User: How can a helical minibinder cover a site that mixes greasy side chains with charged ones, whose water is costly to strip away? The target is a TIGR02301 family protein from Devosia.

Target sequence: MDAMARLFKAMIVMLTLGLSASPAMAIDPLYQREMERLAEIMGSLYFLQPLCKAGNTDWRAQMSDLISLDEPDEDRRQRLAGAFNGGYTAYARFHRACTPAAHEALTRLLAEAERTARDIHTRFAE

Starting binder: QRRRSRRSRRSSRGSKREEFKEMIKEMYRLFKRNGPEEAMEYFREKLRRFRAGDDEEDREIAREAFLEFLAMLLRAAR

The two are predicted to dock like this:
């Protein structure tokens, strides 16, 4: 009797955790799209800034800190990490030197990322 | 005998939002004067004390403060 009750309680806890962790039932926060774009840009900066010798910020570490503070579910975390990797790859595949085009992209992405980071704070803060 | 006063209760609730505003001002000052590393260290120390409460408001404040720090880094890299 006691062993069966413990097993039953364990099954209930596992079912509850499963329902809470279901990615199909999760609702993205309103800022998820903006957060993914910010992650993507930080990935591009992680490649472009060293290429152009335009700073030594560790954008991968900053992205890791942002994810830790956001505390996303696993599906959101994977999308944020994927966006970062995609942003890196978008430039690493075709850029071998800091051409004028690479430098222009770096400048544009820095401005967009600053605006995006502030938009998340100002538009979705309640 | 300690009594809860209206000033004490108001100070406690308003203290979190006031601490957030002061944290942002100090992060900005340290960033400009001493660079991003010192501003980040200040933020991490403050975050540790904010998360002692472990509620939704504290998490929101921490995320908002870090996004402002990221904006400062991005601006400075321009």
């Amino acid at each position: 009797m006691d062993a069966m009750a413990r097993l039953f309680k364990a099954m209930i806890v596992m079912l509850t955790l499963g329902l809470s962790a279901s990615p199909a039932m999760a609702i993205d926060p309103l800022y998820q799209r903006e957060m993914e774009r910010l992650a993507e840009i930080m990935g591009s900066l992680y490649f472009l800034q060293p290429l152009c010798k335009a700073g030594n910020t560790d954008w991968r570490a900053q992205m890791s800190d942002l994810i830790s503070l956001d505390e996303p579910d696993e599906d959101r975390r994977q999308r944020l990490a994927g966006a970062f990797n995609g942003g890196y790859t978008a430039y690493a595949r075709f850029h071998r030197a800091c051409t004028p085009a690479a430098h222009e992209a770096l400048t544009r992405l820095l401005a967009e990322a600053e605006r995006t980071a502030r938009d998340i704070h100002t538009r979705f803060a309640e | 005998q300690r009594r809860r006063s209206r000033r004490s209760r108001r100070s406690s609730r308003g203290s979190k939002r006031e601490e957030f505003k002061e944290m942002i001002k100090e992060m900005y000052r340290l960033f400009k004067r001493n660079g991003p590393e010192e501003a980040m260290e200040y933020f991490r120390e403050k975050l540790r004390r904010f998360r002692a409460g472990d509620d939704e408001e504290d998490r929101e404040i921490a995320r908002e403060a870090f996004l402002e720090f990221l904006a400062m880094l991005l601006r400075a890299a321009r």

Reply: It has to match nonpolar surfaces while leaving charges a partner or access to water. This binder docks mainly through helix 4, with help from helix 3. Every structure and binding change discussed here is computed, not measured.

User: What does F20L/F66L do?

Reply: Computed binding goes down, so the starting design remains the template. On helix 2, L20 loses the contact with target H121. On helix 4, L66 keeps target D65, L66 and L69 but misses Q62. Losing either ring could be responsible.

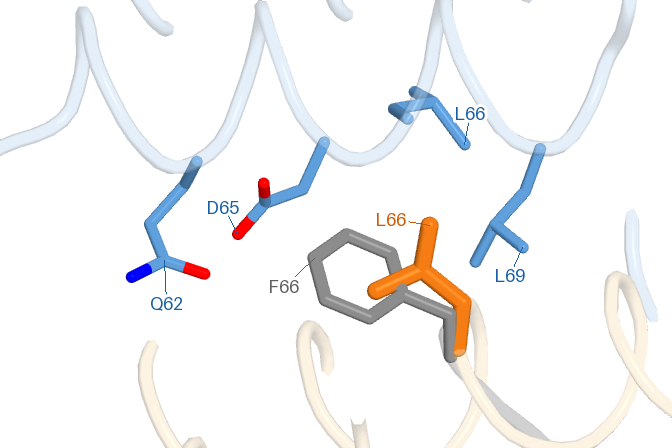
F66L beside target Q62, D65, L66 and L69, with the old side chain gray, the new one orange and target residues blue. Throughout, dashed lines are the polar contacts of just the one model drawn; some don't hold up in repeat predictions, and the text doesn't count them.

User: And R63F/L74F, both on helix 4?

Reply: Computed binding goes up, and this becomes the template. F63 gives up a hydrogen bond to target Y31 but adds packing against L66, L69, I120 and F124. F74 extends its reach to target L38, M42, L45 and L110. Both rings plausibly bury more nonpolar surface, though their contributions cannot be separated.

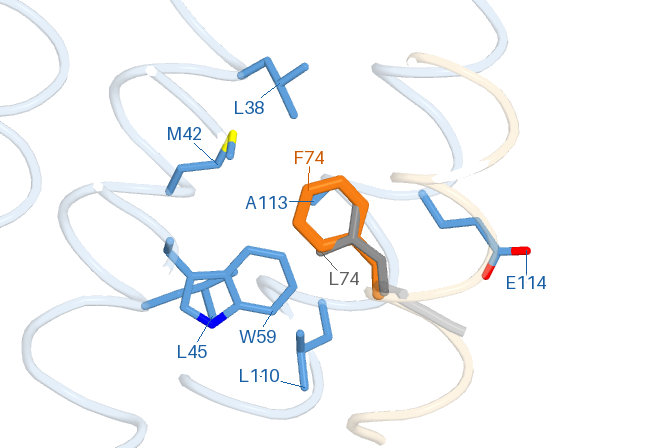
L74F among target L38, M42, L45, W59 and L110.

User: What about R51Y/E68Q/F69S?

Reply: Computed binding drops sharply. Y51, on helix 3, loses a hydrogen bond to target S68. Q68 loses a salt bridge to target R118 and a hydrogen bond to H121. Binder F69 only grazes the target, so any cost there may involve the binder's own fold.

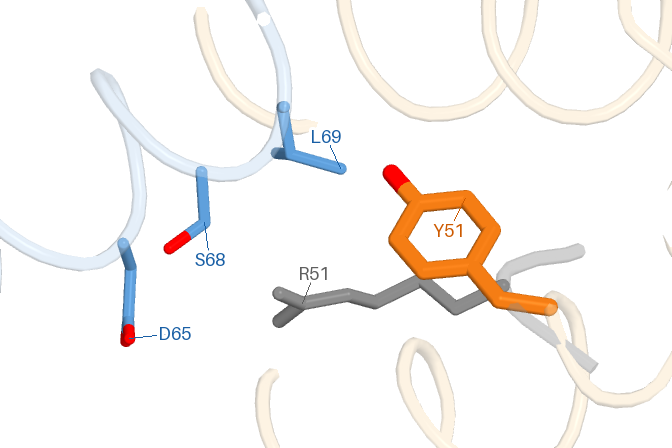
R51Y near target D65, S68 and L69.

User: How does L70Y/R78L fare?

Reply: It sends computed binding far down. Y70, on helix 4, adds target M42 and W59, but binder L67 loses target L66, suggesting crowding. At the binder's tip, L78 cannot keep arginine's salt bridge to target E114.

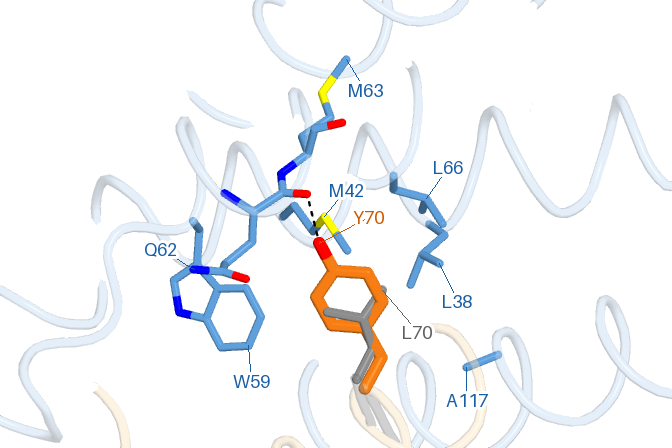
L70Y with target M42, W59, Q62 and L66.

User: What happens with F63E/L70F/R75N?

Reply: Computed binding falls steeply, and no reliable docked arrangement emerges. Judging from the template alone, E63 would put a charge among nonpolar residues and near target D70, while N75 would forfeit a salt bridge to target E114.

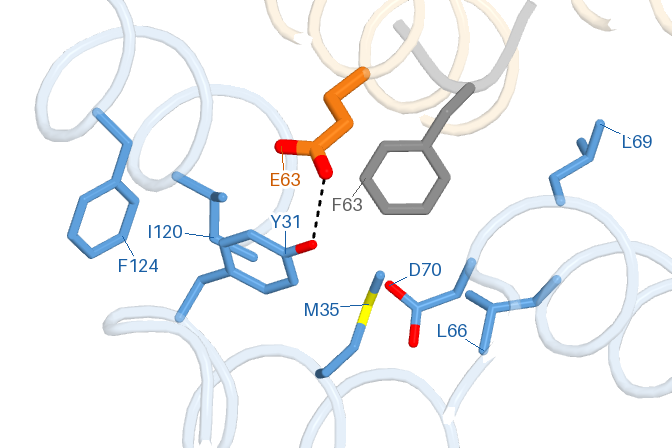
F63E with target Y31, L66, D70 and F124.

User: And R44K/L70I?

Reply: Computed binding is about unchanged, and the template stays. On helix 3, K44 loses only a glancing contact with target Q62. I70 trades target Q62 and L66 for A117, so a similarly sized aliphatic side chain seems tolerated.

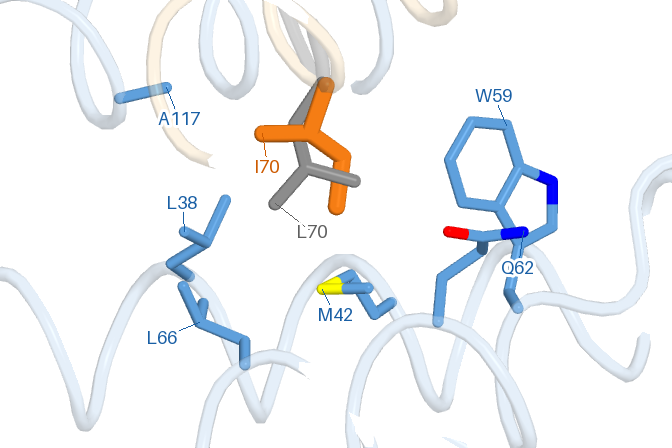
L70I near target Q62, L66 and A117.

User: What comes of R59M/A71Y?

Reply: A large fall in computed binding, with the binder's placement uncertain. In the template's helix 4, R59 pairs with target E71, and A71 lies against target R118. Methionine removes a charge and tyrosine may not fit, but both explanations are inferences.

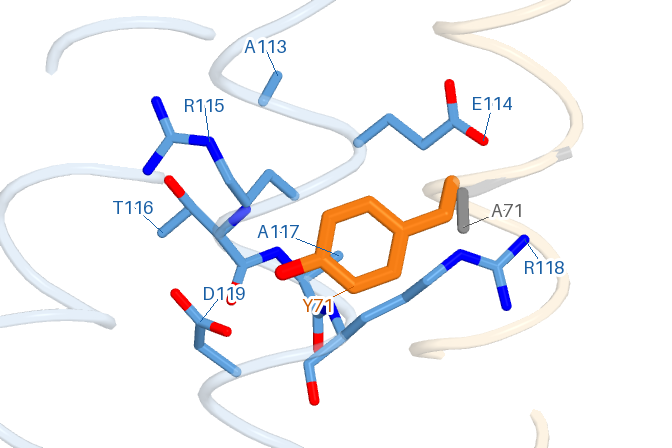
A71Y laid onto the template's pose, near target E114, A117 and R118.

User: How about F66Y/L67F/E68F, in the middle of helix 4?

Reply: Computed binding goes down a long way. Y66 gains hydrogen bonds to target Q62, and F67 reaches target M35, L38 and F124. However, F68 loses the salt bridge to target R118, and binder R51 and R59 lose contacts with target L69. The extra bulk may disturb how the helix sits.

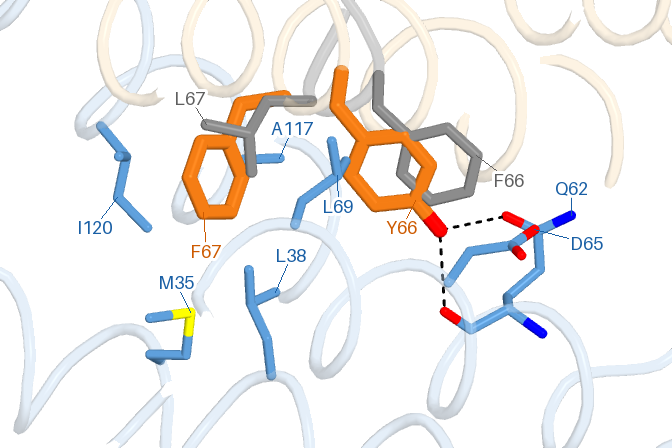
L67F and F66Y among target M35, L38, Q62, D65 and I120.

User: What does E60G/L67I/L70V give?

Reply: Lower computed binding. I67 keeps leucine's partners, but G60 scarcely reaches target F124, and V70 leaves target Q62 and L66 and only brushes M42. The shorter side chains probably pack less well, and glycine may also loosen helix 4.

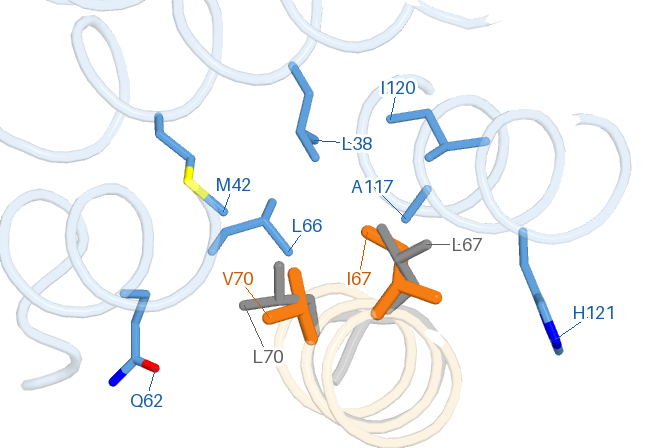
L67I and L70V near target M42, L66, A117 and I120.

User: And F63Y/L70Y?

Reply: Computed binding plunges, and there is no dependable complex to explain why. A hydroxyl at binder position 63 might be buried without a partner, while Y70 also appears in an earlier large decline.

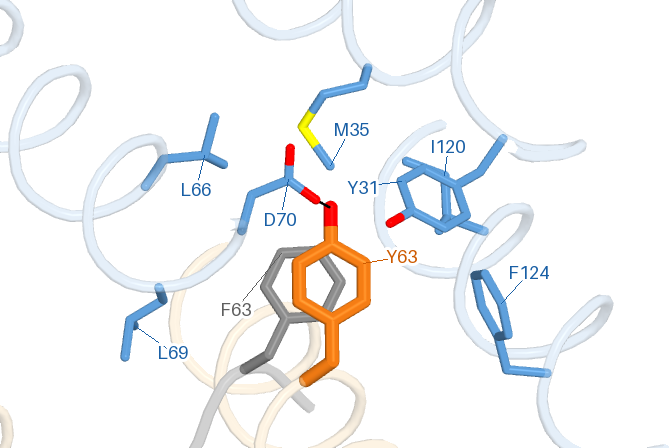
F63Y with target Y31, L66, D70 and F124.

User: What is the effect of R51S/F63M?

Reply: Computed binding declines. S51 loses the hydrogen bond to target S68. M63 keeps target L66, L69, D70 and F124 but loses Y31 and I120, so a flexible chain may fill this patch less well than a ring.

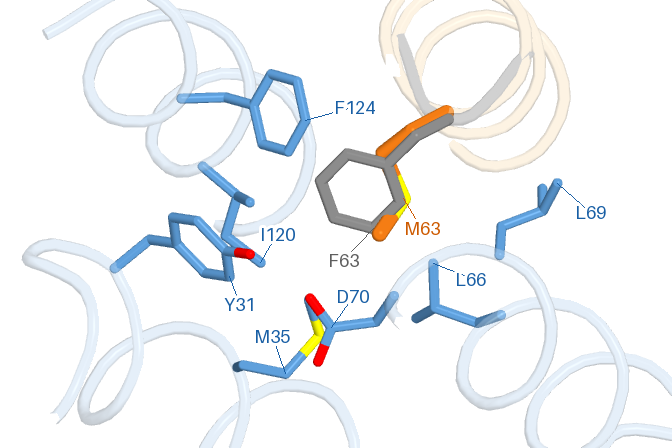
F63M among target Y31, L69, I120 and F124.

User: How does A62Y/E64T/A77F, along helix 4, compare?

Reply: Computed binding stays roughly level, leaving the template in place. Y62 rests on target L69 and F77 adds target W59, while T64 loses a hydrogen bond to target H121. Gains and losses may cancel.

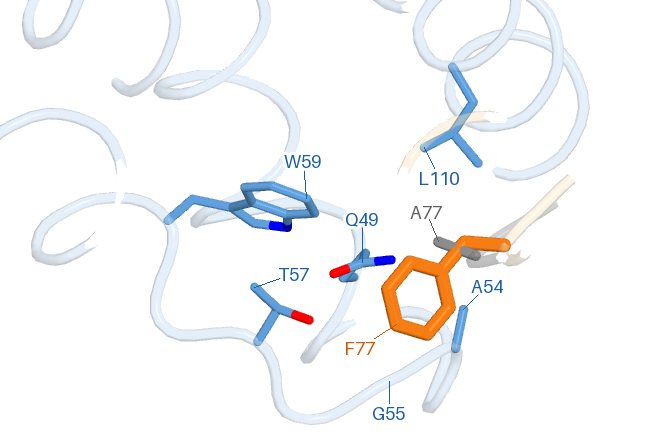
A77F beside target W59 and L110.

User: What about Y28L/L70F?

Reply: Computed binding goes down heavily. L28, on helix 2, loses a hydrogen bond to target R118. F70 adds target M42, but binder F66 loses target Q62 and binder L67 loses target L66. As with Y70, a ring may displace its neighbors.

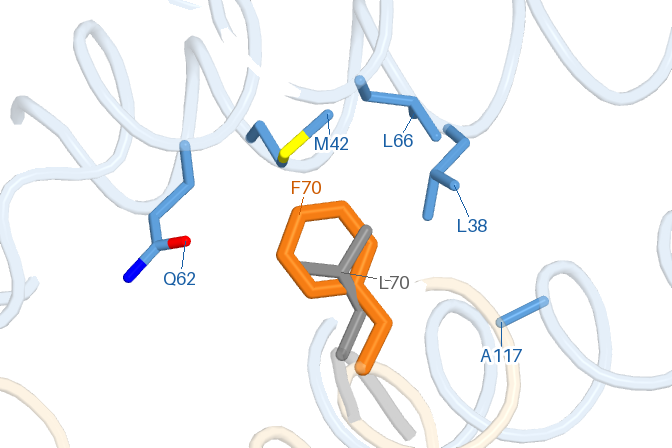
L70F near target M42, Q62 and L66.

User: And E60P/L70G?

Reply: This trial lowers computed binding greatly. P60 still meets target F124, but G70 has no side chain to lay against target Q62 and L66. Both replacements can also destabilize a helix.

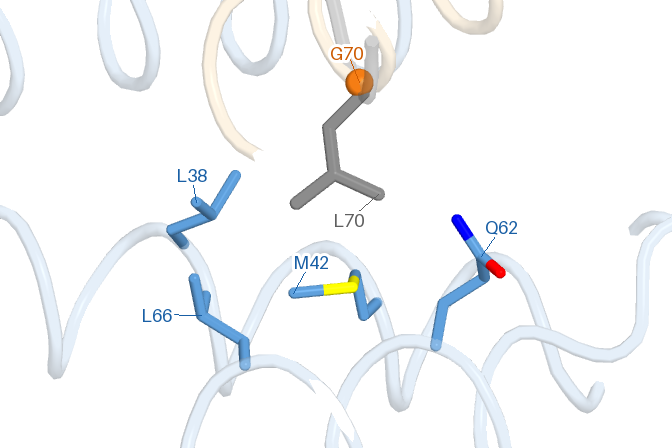
L70G with target L38, M42, Q62 and L66.

User: What does M40E/R78Q do?

Reply: Computed binding rises, and both replacements enter the template. Q78 keeps its packing on target L110 and A111 and exchanges the salt bridge to E114 for a hydrogen bond. E40, on helix 3, just reaches target Q62, which binder L73 now contacts too. These modest changes do not clearly explain the gain.

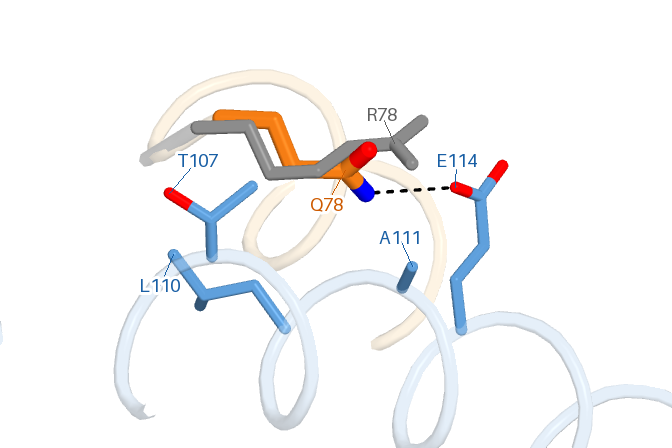
R78Q beside target L110, A111 and E114.

User: How about R4S/R59K/A77L?

Reply: Computed binding goes up, making this the template. L77 adds target W59 to alanine's contact with L110, a plausible nonpolar gain, though not an isolated one. K59 keeps the salt bridge to target E71 but loses a hydrogen bond to the backbone of L69. Binder E40 now hydrogen-bonds to target Q62. Position 4, on helix 1, makes no lasting contact either way.

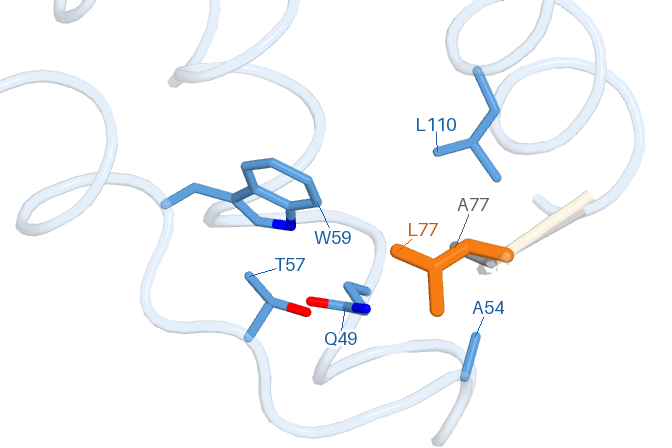
A77L near target T57, W59 and L110.

User: What happens with F20L/F63Q/R75V?

Reply: Computed binding drops markedly, and the binder shifts. Q63 retains only target Y31 from the ring's broad patch. V75 trades the salt bridge to target E114 for packing on R118, and L20 loses a faint contact with target H121. The lost packing at binder position 63 is a likely contributor.

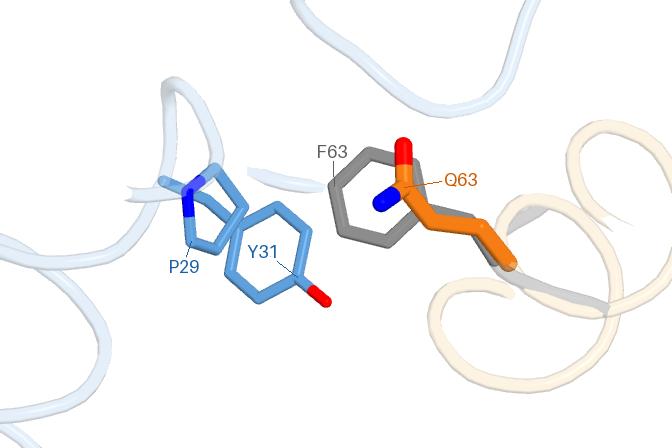
F63Q near target P29 and Y31, with the old binder laid onto the new pose.

User: Which design is best overall, and what does this target want?

Reply: The best carries R4S/M40E/R59K/R63F/L74F/A77L/R78Q. Its computed binding is far above that of the start, and its interface is confidently predicted.

Final binder: QRRSSRRSRRSSRGSKREEFKEMIKEMYRLFKRNGPEEAEEYFREKLRRFRAGDDEEDKEIAFEAFLEFLAMLFRALQ

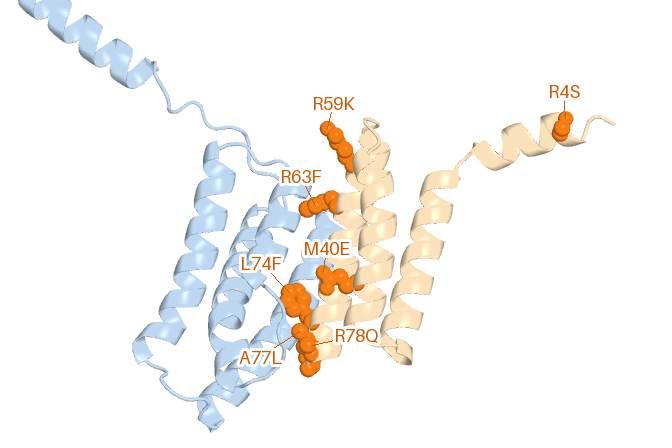
The final complex, with the target pale blue, the binder pale orange and side chains that differ from the start as orange spheres.

The predictions favor a nonpolar stripe along helix 4, sized position by position. Phenylalanine suits binder position 63, against target Y31, L66, L69 and F124, and position 74, against target L38, M42, L45 and W59. Binder F66, L67, a small A71 and L77 complete the stripe, with leucine or isoleucine at 70.

Around it they favor polar partners: binder R51 for target S68, a positive residue at 59 for target E71, E68 for target R118 and H121, and R75 and Q78 for target E114.

They disfavor rings or shortened side chains at binder position 70, polar groups at 63, extra bulk at 67 or 71, helix breakers, and removing the charges at 59, 68 or 75. Because every trial combines replacements, each of these single-position preferences remains an inference.